Editing a nanobody against a bacterial methylated-DNA–[protein]-cysteine S-methyltransferase

The starting design was a nanobody modelled against a bacterial methylated-DNA–[protein]-cysteine S-methyltransferase, with much of its contact made by CDR3.

Target: MEQTGKRAAHGPEEFYEEVYSIVRQIPPGKVLTYGAIARMMGRPRHARLVGRALWGTPSGRGIPCHRVVNSRGGTAPGWDGQRNLLENEGVPFHRNGRVVLERCLWQPDGEPPDE

Starting nanobody: QVQLQESGGGLVQPGGSLRLSCAASGRTSRTLGLSWFRQAPGKEREFVATALQRTGTTFYADSVQGRFTVSRDNAKNTVYLQMNSLKPEDTAVYYCAILVLTRSGRAALYWGQGTQVTVSS

Predicted complex (target, then binder):
Amino acid sequence: MEQTGKRAAHGPEEFYEEVYSIVRQIPPGKVLTYGAIARMMGRPRHARLVGRALWGTPSGRGIPCHRVVNSRGGTAPGWDGQRNLLENEGVPFHRNGRVVLERCLWQPDGEPPDE
Amino acid sequence: QVQLQESGGGLVQPGGSLRLSCAASGRTSRTLGLSWFRQAPGKEREFVATALQRTGTTFYADSVQGRFTVSRDNAKNTVYLQMNSLKPEDTAVYYCAILVLTRSGRAALYWGQGTQVTVSS
């Protein structure tokens, strides 16, 4: 008997889990932006909701939220430790404190697609 | 387009073990990772465990840490959840979910139909 995977209808709780699932995939030393995550989800105008999901992440879930930055490479306001976590993973920063995006944006299609 | 096949659920006594399987097939650009969730009647769906496809890194919810183990068989494109020392509170429908990168460059989480696990004396 075949099972078929089904994309769930997007309610608020499933939106959060999709964000978390994507963020878990970001390798050490790489980052994504809130907008890139939103575009990957097919919701390009919802970068703020991605941010809300990550800001509200329950502690102890092991979601590497520190690997998500804004579109200009900025770290989250009020999160002093985010930069240290990124630097420990080899992420480069400009003198102005922003991530050097062109050197560390994660490209999840870096492995060959099946087609 | 993506097909998920869950198996291995059943009725088991407290302290017992079960092994769940989740096989993914069908046309995808790339599977990025597989996760297990569970839902007991009247409760919200709860994260259980994840395995990243590329690195094999695993992560577990606190409630199952040390009792459940995720493993993979890349040749069969199958992920397993070994559940040991089962307790009545583990009773739930268990779902696998896979994160897939599609041809359009999107990532989407696809869900299986679930398999029932019942832990009862």

Numbering is sequential along each chain and follows no antibody scheme. CDR3 lay against the target's helical residues E18, S21, I22, Q25 and M40, and also reached both ends of the target chain. CDR1 touched target Q25 and P108, while CDR2 met Q25, E111 and the loop at R61 and G62. All structures and outcomes here were computed, and none was measured by experiment.

1. The first candidate changed Y to R at position 110 in CDR3, where the tyrosine had rested on target K6 and R7. The prediction was essentially unchanged, and the starting design stayed. The arginine found no steady partner, and the binder shifted, losing contacts with target Q3, K6 and M40. Those contacts were apparently dispensable.

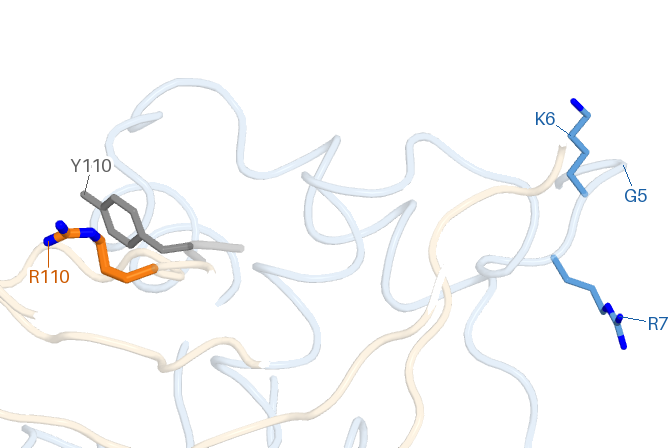
Y to R at binder position 110, with the old side chain gray, the new one orange and target G5, K6 and R7 blue. In every panel, a dashed line is a polar contact in that particular model; the discussion ignores those that don't recur across predictions.

2. In CDR3, A to I at position 108 enlarged a residue touching target R7. This was predicted to stabilize the complex, and the candidate became the best design so far. Isoleucine kept that contact, although binder R106 lost its hold on target M40. The larger side chain may have covered more of the arginine's aliphatic stem.

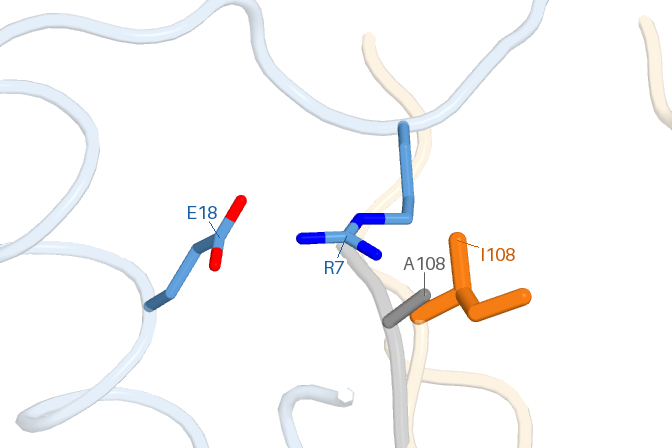
A to I at position 108, with target R7 and E18.

3. The edit L to T at position 109 replaced a CDR3 leucine lying against target E18 and S21. The candidate came out about level in the prediction and was not kept. Threonine made no steady contact, but the pose shifted and binder L32 reached target W106, perhaps offsetting the loss.

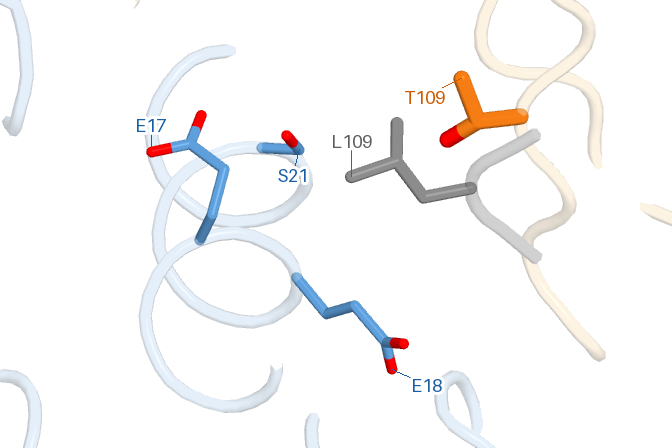
L to T at position 109, with target E17, E18 and S21.

4. The same leucine, beside target E18 and S21, was next changed from L to E at position 109. This candidate was expected to be a much weaker binder and was dropped. It could not be placed reliably on the target. Since neutral threonine had been tolerated, repulsion from target E17 and E18 was a likely cause.

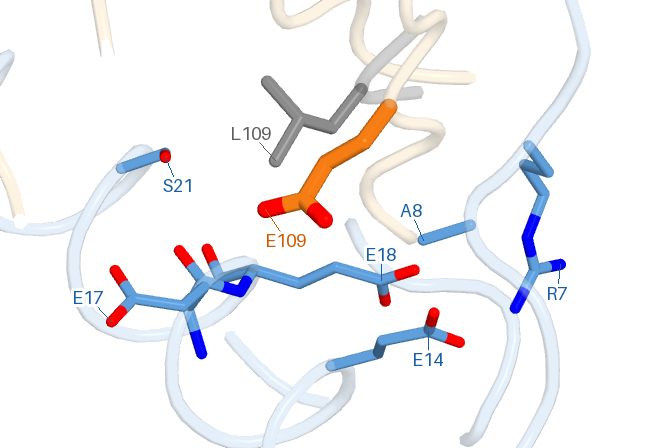
L to E at position 109, laid onto the earlier pose, with target E14, E17, E18 and S21.

5. In CDR3, R to Y at position 106 replaced an arginine that touched target G42 and sat near the like charge of target R7. The candidate fell far behind in the prediction and was set aside. No dependable binding mode emerged, so contacts could not explain the result, though the rigid ring may have fitted poorly.

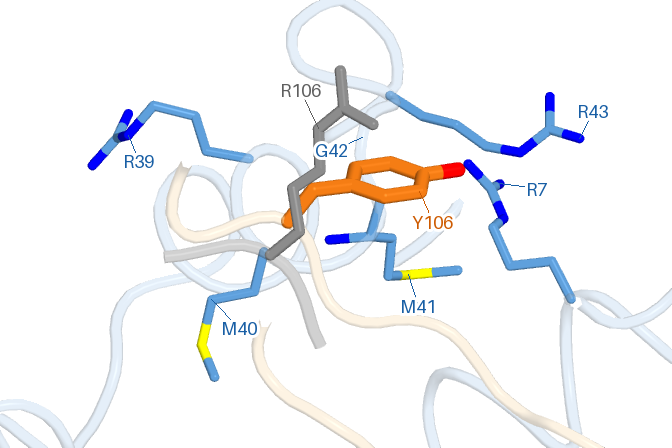
R to Y at position 106, laid onto the earlier pose, with target R7, M40, G42 and R43.

6. The edit A to S at position 107 altered a CDR3 alanine nestled against target I22 and M40, with a backbone-to-backbone hydrogen bond to M40. It was predicted to destabilize the complex severely and was discarded. The binder's position became uncertain, possibly because a hydroxyl was costly to bury among those nonpolar side chains.

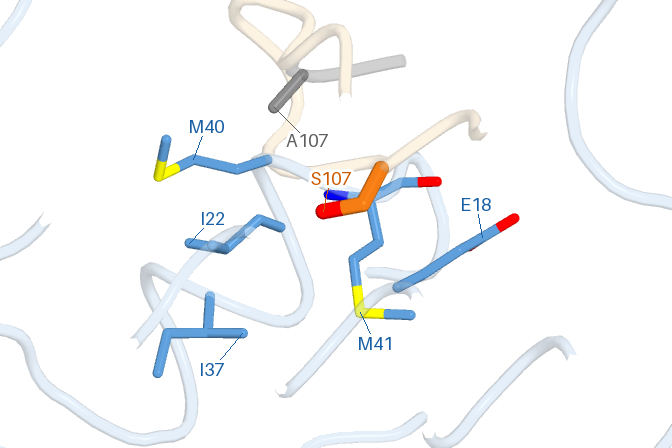
A to S at position 107, laid onto the earlier pose, with target I22, M40 and M41.

7. Next came L to F at position 99, where the CDR3 leucine contacted target S21, I22 and Q25. A much weaker binder was expected, so leucine stayed. The model found no convincing arrangement, suggesting that the ring was too bulky against this helix.

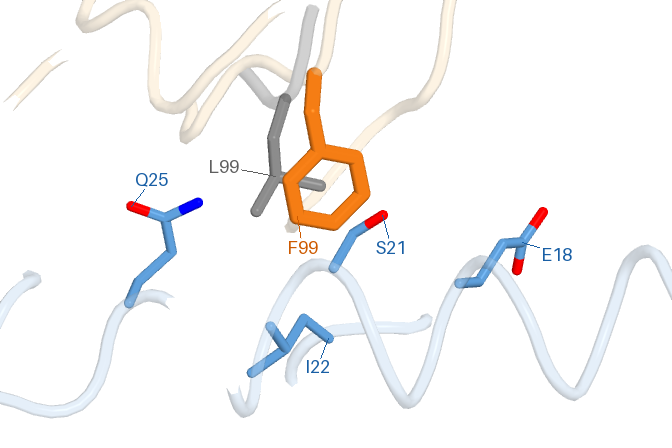
L to F at position 99, with target S21, I22 and Q25.

8. In CDR3, G to L at position 105 added a side chain where glycine had only grazed target M40 and D109. The candidate came out ahead in the prediction and became the best design so far, carrying I108 with it. Leucine settled against target D109, while binder R54 lost contact with target E111. The added packing, or a less flexible loop, may have outweighed that loss.

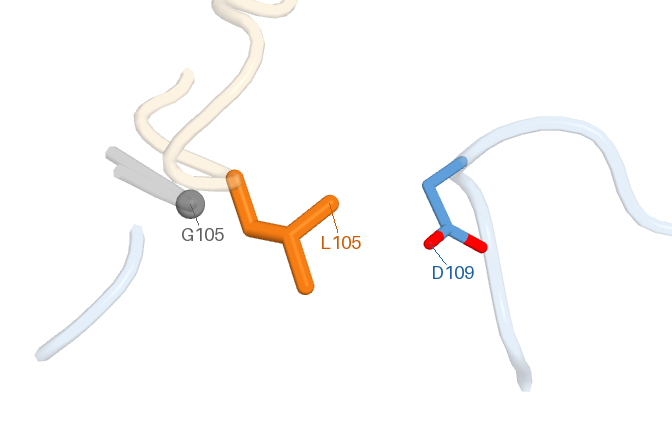
G to L at position 105, with target D109.

9. The edit A to M at position 107 lengthened the residue that lay against target I22 and M40 and hydrogen-bonded to the M40 backbone. The prediction put this candidate far behind, and it was dropped. It had no trustworthy pose. Together with the serine result, this suggested a site needing a side chain both small and nonpolar.

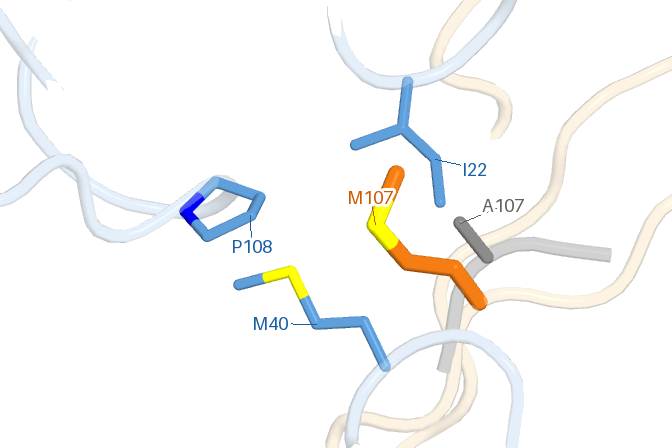
A to M at position 107, with target I22, M40 and P108.

10. In CDR1, L to Y at position 32 replaced a leucine resting on target Q25. Marked destabilization of the complex was predicted, and the edit was not kept. The binder could not be positioned with confidence, perhaps because the ring did not fit the space leucine had filled.

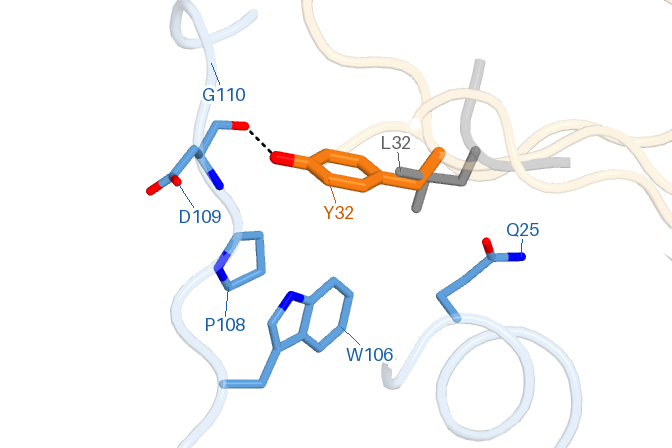
L to Y at position 32, with target Q25, W106 and P108.

11. The edit L to I at position 99 moved the branch point of the side chain touching target S21, I22 and Q25. This candidate was expected to be a weaker binder and was set aside. Isoleucine kept S21 and Q25 but missed I22. The pose shifted, bringing binder L52 onto target Q25 and taking binder L109 off target E18. Leucine's shape evidently mattered as well as its hydrophobicity.

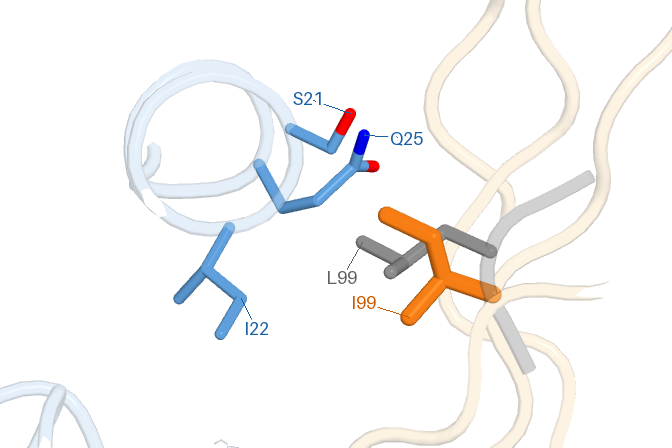
L to I at position 99, with target S21, I22 and Q25.

12. In CDR1, L to S at position 32 shortened the side chain lying on target Q25. The candidate came out far behind in the prediction, so leucine remained. Serine scarcely reached Q25, and the binder moved. With tyrosine also disfavored, the position seemed to need a medium-sized nonpolar residue.

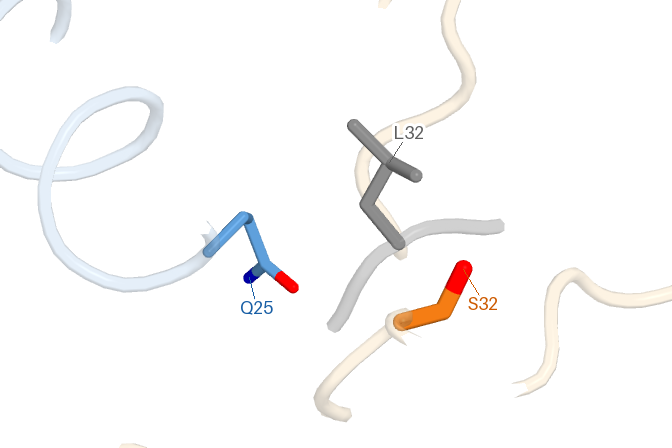
L to S at position 32, with target Q25.

13. Also in CDR1, G to E at position 33 replaced a glycine that only brushed target Q25. This was predicted to stabilize the complex greatly, and it joined L105 and I108 in the best design so far. The glutamate formed a salt bridge with target R24 and hydrogen bonds to S21 and Q25, while lying against S21 and R24. As the pose shifted, binder F59 gained contacts with target R24 and R61, binder W111 met target E14, and binder F47 left R24. Engaging three polar residues with one side chain probably explained much of the gain.

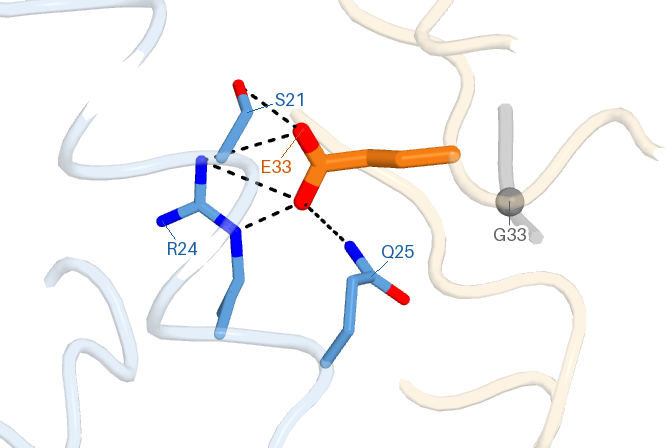
G to E at position 33, with target S21, R24 and Q25.

14. The edit L to Y at position 109 enlarged a residue that now lay against target E17 and E18. A weaker binder was expected, and the candidate was dropped. Tyrosine kept both contacts and added target S21, so the contacts alone did not explain the decline.

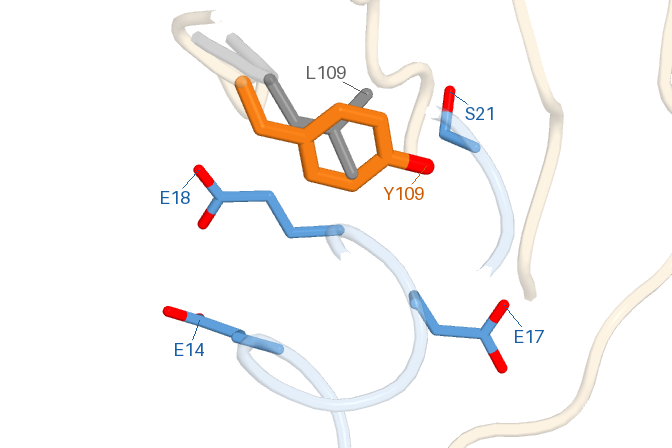
L to Y at position 109, with target E17, E18 and S21.

15. In CDR2, F to L at position 59 removed a ring touching target R24, R61 and G62. The prediction hardly moved, and phenylalanine was retained. Leucine only skimmed those residues, implying that close packing there contributed little.

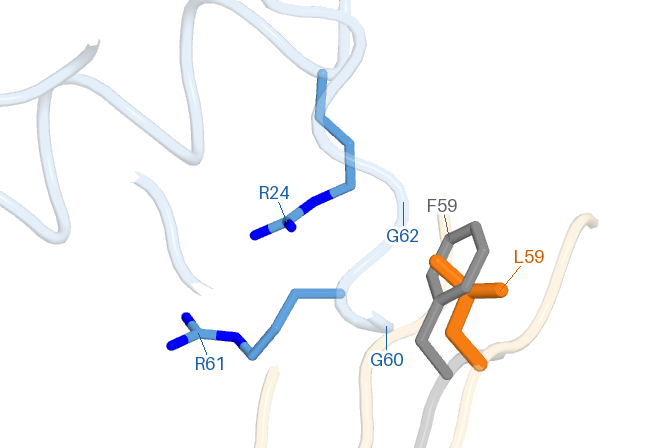
F to L at position 59, with target R24, R61 and G62.

16. In CDR3, R to I at position 106 replaced the arginine resting on target G42. The candidate came out neither ahead nor behind in the prediction and was not adopted. Isoleucine touched target M40 and G42, while binder L101 lost contact with target P108. The positive charge seemed unnecessary, which pointed to shape as tyrosine's earlier problem.

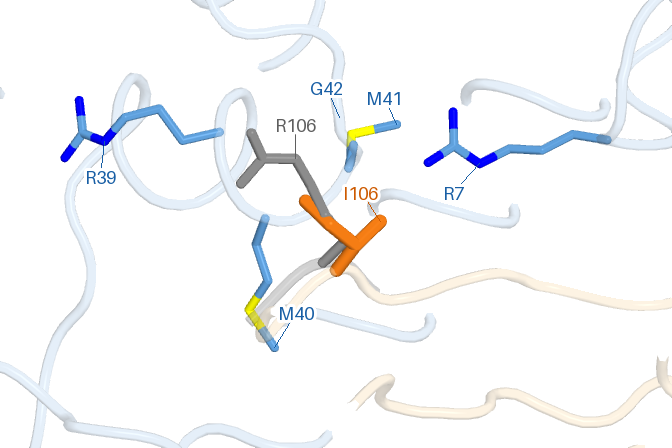
R to I at position 106, with target R39, M40 and G42.

The best design overall was candidate 13, combining G to E at position 33, G to L at position 105 and A to I at position 108. It was expected to be a much stronger binder than the starting design, and its interface was modelled with confidence.

Final nanobody: QVQLQESGGGLVQPGGSLRLSCAASGRTSRTLELSWFRQAPGKEREFVATALQRTGTTFYADSVQGRFTVSRDNAKNTVYLQMNSLKPEDTAVYYCAILVLTRSLRAILYWGQGTQVTVSS

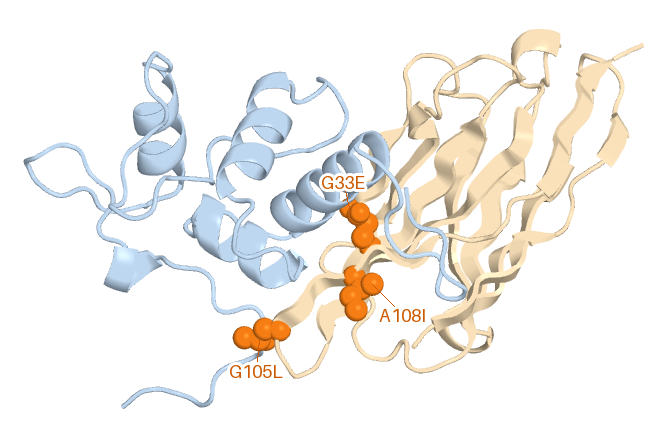
The whole final complex, with the target pale blue, the binder pale orange and the side chains that differ from the start as orange spheres.

The predictions favored a binder that combined polar pairing and closely fitted nonpolar side chains along the target helix bearing S21, I22, R24 and Q25. Binder position 33 did best with glutamate, engaging target S21, R24 and Q25. Leucine was preferred at binder positions 32 and 99, where both aromatic rings and the subtler or smaller replacements fared worse. Position 107 favored alanine, tucked against target I22 with its backbone bonded to M40.

Larger aliphatic residues helped at binder positions 105 and 108, although I108 had no clear target contact in the final pose. Positions 59 and 110 tolerated the replacements tried, as did 106 with isoleucine and 109 with threonine. The predictions argued against tyrosine at 106 or 109, serine or methionine at 107, and a negative charge at 109 facing the target's E17 and E18.